User: How can a small helical protein grip a site made mostly of loops? This one, on a clostridial flavodoxin, mixes flexible glycines, exposed greasy side chains and lysines, with polar groups that water already satisfies.

The target sequence: MKGRLHYDSPYGSAEMVADAIGKEVNMIKEALLPAYMPEGIALMFLGCEGTKADKTTLGFISTMNPKRVANAALFCCNAKKSDNAINQMRDALKAVGVNVLDEAYVCNGKGGLFSGGKHPNADELAAAAKWARACVNKISD

The starting binder, a minibinder of 87 residues: SRNRLILEKLIRIMRDKNPQIYDYLKANKDRIARVPSAKLDELMAKLEKQGEKIAAVEKDDDDFDDLVAYFDSLLEEIKETVEAAEQ

Model: A binder has to replace that water with suitable partners of its own. This one starts with helix 2 against target L113 and F114, helix 3 reaching target Y11, and helix 4 running past target T51, Y11 and the loop from K110 to K118. All structures and outcomes here are computed by a prediction model, not measured.

User: The first trial is D72→M on the binder. What does the aspartate do, and how does methionine fare?

Model: D72 in helix 4 hydrogen bonds to the target backbone from G112 through S115, and to the S115 side chain. The edit is computed to be strongly unfavorable, so the starting design remains the current lead. The variant has no reliable placement. Methionine probably cannot stand in for a carboxylate that accepts hydrogen bonds from the loop.

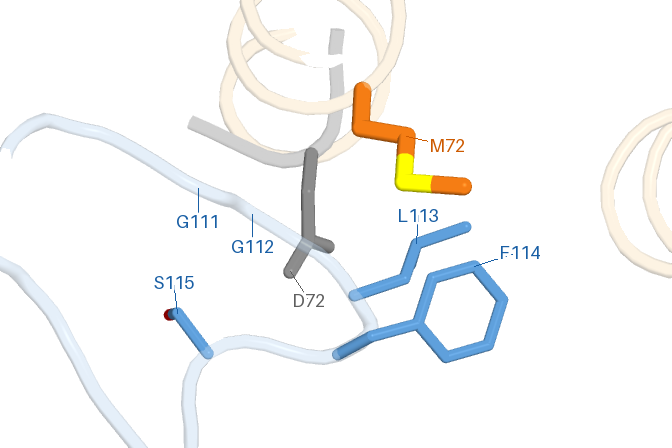
D72→M beside target G111 to S115, with the old side chain gray, the new one orange and target residues blue. These views use one predicted model apiece and draw its polar contacts as dashes; the discussion ignores those that don't recur across predictions.

User: What about E76→R, one turn along the helix?

Model: Binder E76 rests against target G112, L113 and K118. The arginine variant scores below the current lead. R76 hydrogen bonds to the G112 backbone and still meets L113, but leaves K118, while binder D72 loses its bond to G112. A positive charge may be poorly suited to a spot beside a lysine.

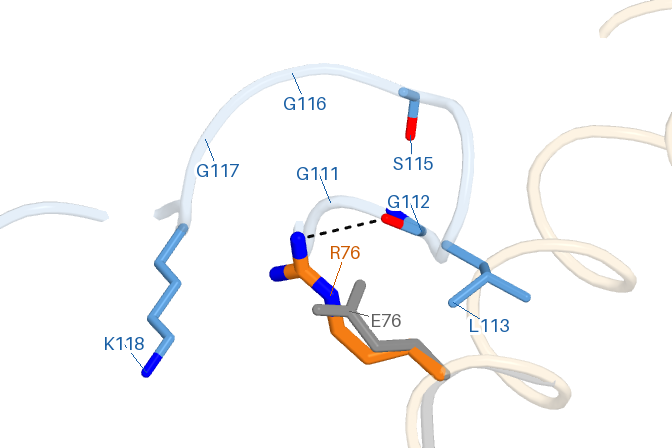
E76→R near target G112, L113 and K118, with the old binder laid onto the new pose.

User: And the pair D63→P/E76→S?

Model: Binder D63, early in helix 4, hydrogen bonds to target T51, and E76 has the loop contacts just described. This pair is a far poorer predicted binder, and the model cannot dock it with confidence. Proline lacks a polar side chain for T51, and serine is short and uncharged. Either could be responsible.

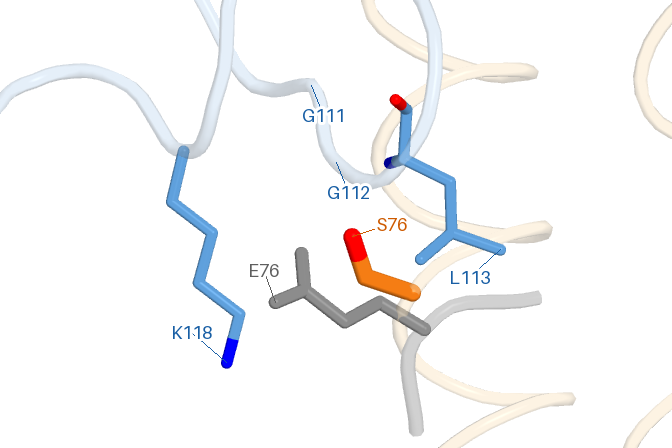
E76→S near target G112, L113 and K118, with the variant laid onto the earlier design's pose.

User: Y70→F removes just a hydroxyl. What happens?

Model: Binder Y70, in helix 4, lies against target Y11. By the model, the phenylalanine variant is much less likely to bind, and its position is uncertain. The contacts do not explain this, since the tyrosine shows no hydrogen bond to the target.

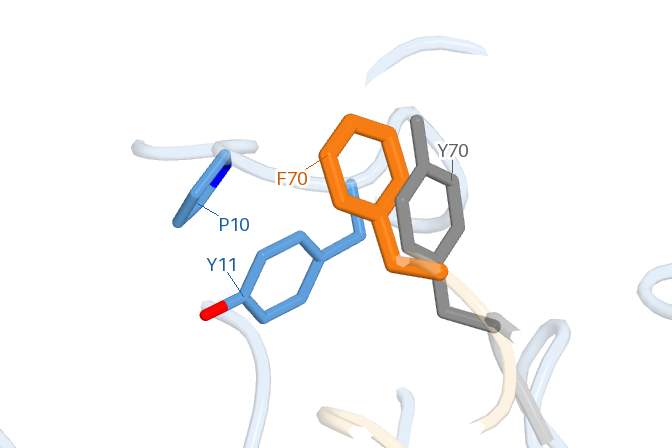
Y70→F beside target P10 and Y11.

User: How does L67→I compare?

Model: Binder L67, also in helix 4, only grazes target Y11. Isoleucine is far inferior by the score and yields no dependable complex. Branching close to the backbone suits a helix less well, which may contribute, but so faint a contact hardly accounts for so large a change.

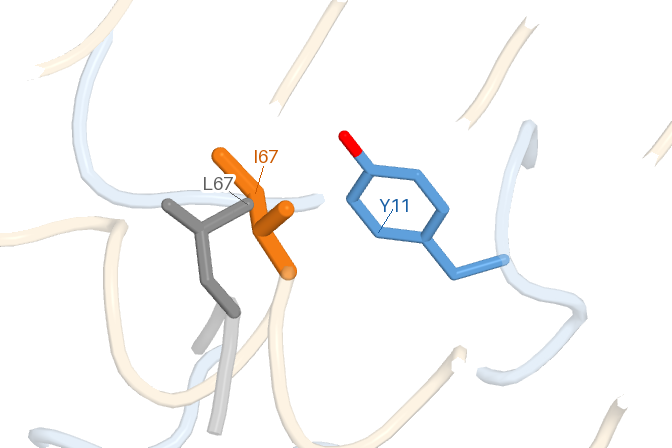
L67→I beside target Y11.

User: What does E76→G do?

Model: It removes the side chain that meets target G112, L113 and K118. The result is computed to be unfavorable, with no well-defined binding arrangement. Glycine offers K118 no charge partner and tends to loosen helices, and both effects could count.

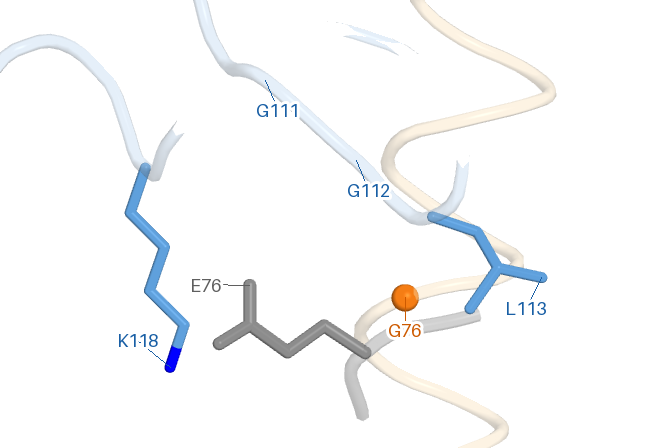
E76→G near target G111, G112, L113 and K118.

User: Over in helix 2, what comes of Y24→F?

Model: Binder Y24 sits against target L113 and F114. The variant scores about level with the current lead, which stays in place. F24 keeps both contacts, and binder Q50 now touches target Y11. The ring seems to do the work on this greasy patch, with little need for the hydroxyl.

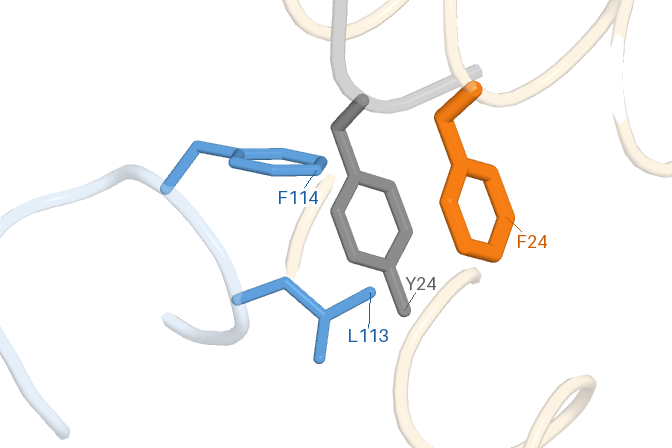
Y24→F beside target L113 and F114.

User: Back at position 70, how about Y70→L?

Model: This swaps the ring lying against target Y11 for a branched aliphatic group. It is a poorer predicted binder than the current lead. L70 still reaches Y11, but binder K53 loses its hydrogen bond there, and binder S73 and E76 lose touch with target G111 and K118, respectively. Tyrosine may help seat the whole helix, though why leucine costs less than phenylalanine is unclear.

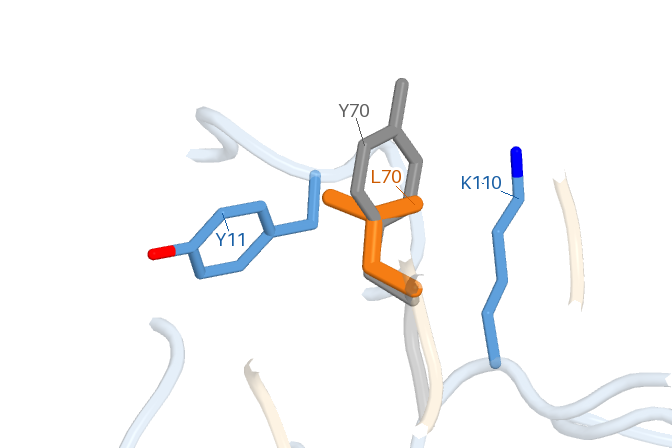
Y70→L near target Y11 and K110.

User: Next comes I21→L/D63→N. What changes?

Model: Binder I21 in helix 2 contacts target F114, and D63 hydrogen bonds to target T51. Together the edits score below the current lead. L21 keeps its F114 contact, whereas N63 merely brushes T51 and K52, and binder D72 loses its bond to target G112. The missing T51 bond is a plausible cause, but this trial cannot separate the edits.

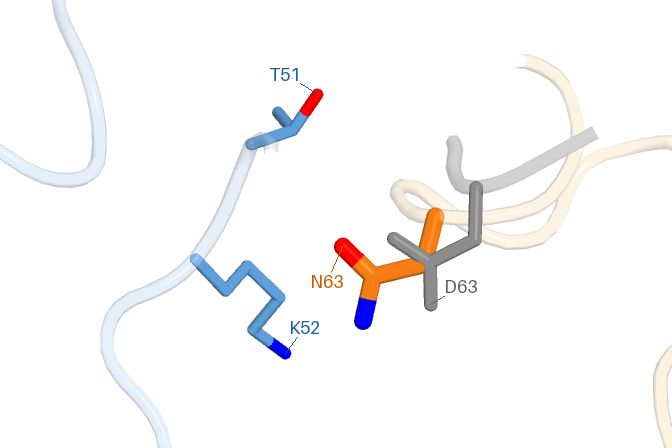
D63→N beside target T51 and K52.

User: And D72→N/L75→Y?

Model: D72 holds the target backbone from G112 to S115, while binder L75, on the same helix, skims target L113. The model makes this variant much less likely to bind and finds no convincing placement. Asparagine gives up the charge and turns an acceptor into a donor, and tyrosine might crowd the loop. Neither can be blamed alone.

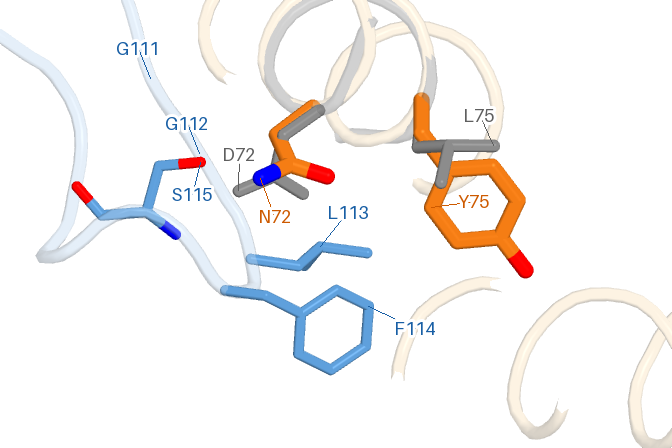
D72→N/L75→Y near target G111 to S115, with the variant laid onto the earlier design's pose.

User: What is the outcome for L67→H?

Model: The leucine makes only glancing contact with target Y11. Histidine is superior by the score, and this variant becomes the current lead. H67 rests against Y11 and hydrogen bonds to it. Binder Q50 now does both as well, and binder D62 meets target T51. A polar ring probably suits the exposed tyrosine because it offers both a surface and a bonding partner, which leucine and isoleucine cannot.

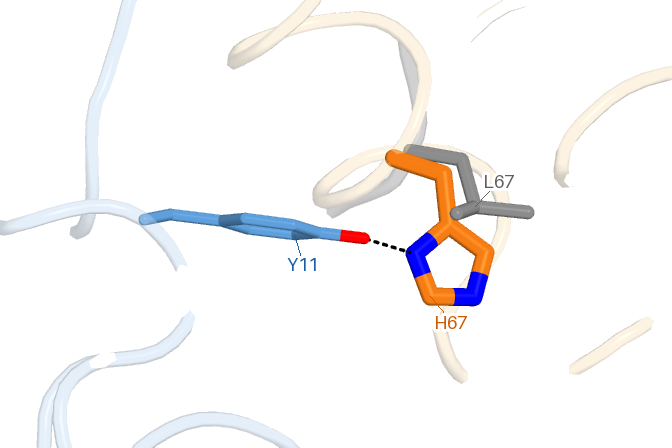
L67→H beside target Y11.

User: With H67 in place, D72→E keeps the charge and adds a methylene. How does it fare?

Model: The aspartate bonds along target G112 to S115. Lengthening it is computed to be unfavorable against the current lead. E72 retains bonds to F114 and S115 but not to G112 or L113, and binder E76 and K79 lose contact with L113. Charge alone appears insufficient, as the loop seems to fit aspartate's shorter reach.

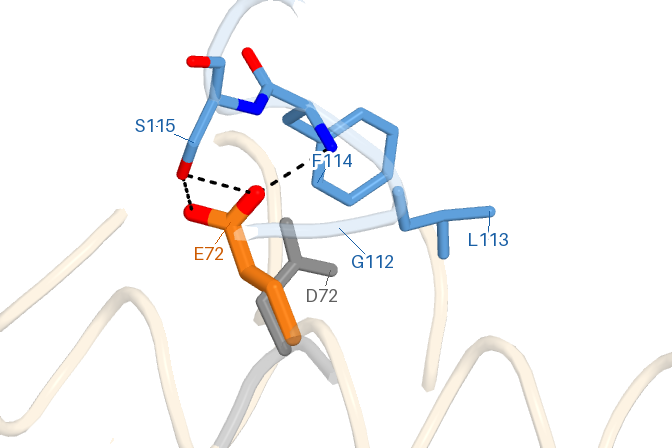
D72→E beside target G112, L113, F114 and S115.

User: What about R15→K in helix 1?

Model: Binder R15 has no persistent contact with the target. The lysine variant is a better predicted binder and takes over as the current lead, carrying H67 with it. K15 has no lasting target contact either, so the interface does not explain the gain.

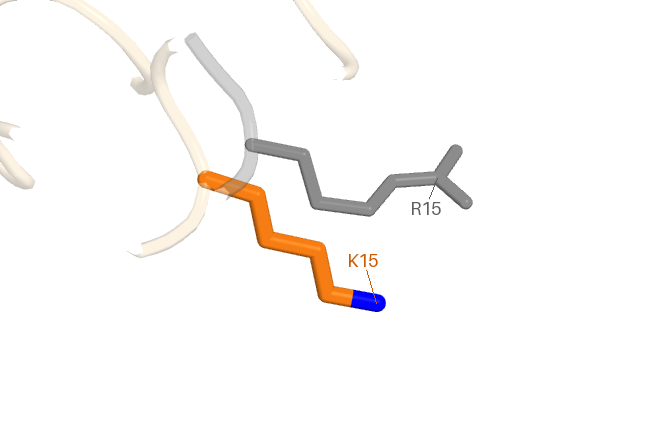
R15→K, with no target residue close enough to be drawn.

User: How does E76→D turn out?

Model: In the current lead, E76 touches target G112 and L113 and forms a salt bridge with K118. Aspartate scores about the same, so the edit is not carried forward. D76 gives up G112 and L113 but keeps the bridge, and binder E80 also pairs with K118. Given the arginine and glycine results, negative charge seems to matter more here than length.

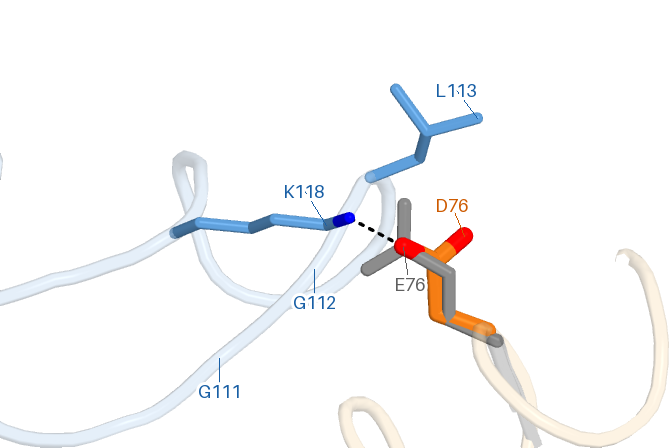
E76→D near target G112, L113 and K118.

User: And D63→Q on its own?

Model: Binder D63 now hydrogen bonds to both the backbone and side chain of target T51, and forms a salt bridge with K52. Glutamine scores far below the current lead. Q63 keeps only the backbone bond. Nearby, binder D62 trades target T51 and K80 for K52, and binder D66 loosens against target A79. A short acid likely serves T51 and K52 at once, which would also fit the paired trials with proline and asparagine.

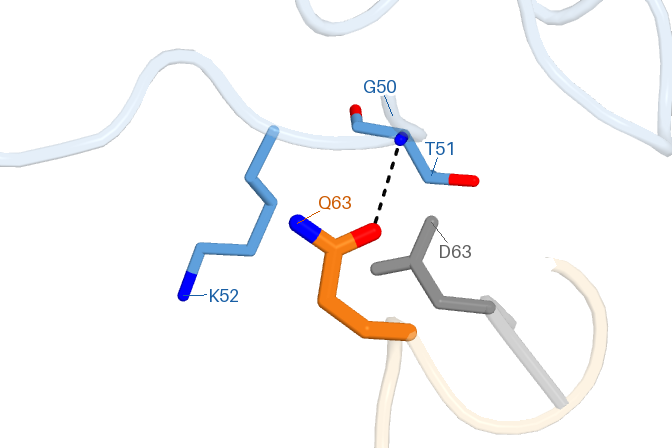
D63→Q beside target G50, T51 and K52.

User: What does Q20→E/A69→G give?

Model: Binder Q20 in helix 2 lies against target F114, and A69 in helix 4 lightly brushes target K110, G111, G112 and S115. The pair is computed to be favorable and becomes the current lead. E20 and G69 keep essentially the same contacts, leaving the reason open. Glycine might give the loop more room, or glutamate might complement this lysine-rich site, but neither edit is tested alone.

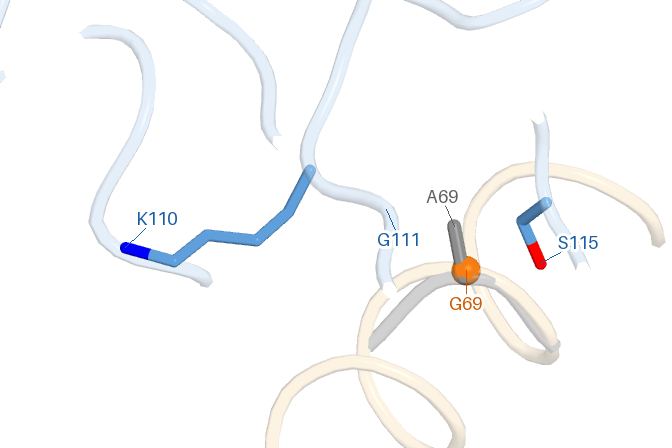
A69→G near target K110, G111 and S115.

User: Which design is best overall?

Model: That last one, which carries R15→K/Q20→E/L67→H/A69→G. It is a far better predicted binder than the start, and its interface is modelled with confidence.

The final sequence: SRNRLILEKLIRIMKDKNPEIYDYLKANKDRIARVPSAKLDELMAKLEKQGEKIAAVEKDDDDFDDHVGYFDSLLEEIKETVEAAEQ

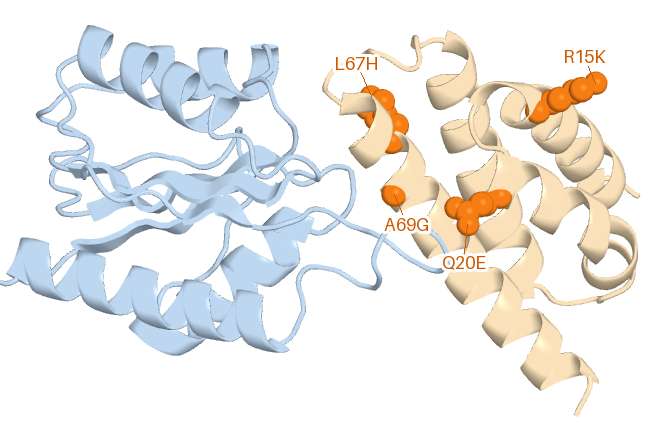
The whole final complex, with the target pale blue, the binder pale orange and side chains that differ from the start as orange spheres.

User: So what does this target want from a binder?

Model: The predictions favor a helix that presents acids at well-defined spots. Binder position 72 wants aspartate for the backbone of the target loop around L113 to S115. Position 63 wants aspartate for target T51 and K52, and position 76 takes either acid, facing target K118. Binder D62, D66 and E80 add contacts with target K80, A79 and K118, respectively, though none is tested by an edit.

Around target Y11, the model prefers a hydrogen-bonding histidine at binder position 67 and tyrosine at 70, with Q50 alongside. Target L113 and F114 are covered by binder I21 and an aromatic ring at 24, either tyrosine or phenylalanine. K15, E20 and G69 belong to the best design, but teach no clear contact rule.

The predictions argue against neutralizing or lengthening the aspartates at 63 and 72, placing arginine or glycine at 76, or putting isoleucine at 67. They also disfavor phenylalanine or leucine at 70, where even a conservative swap can carry a large computed cost.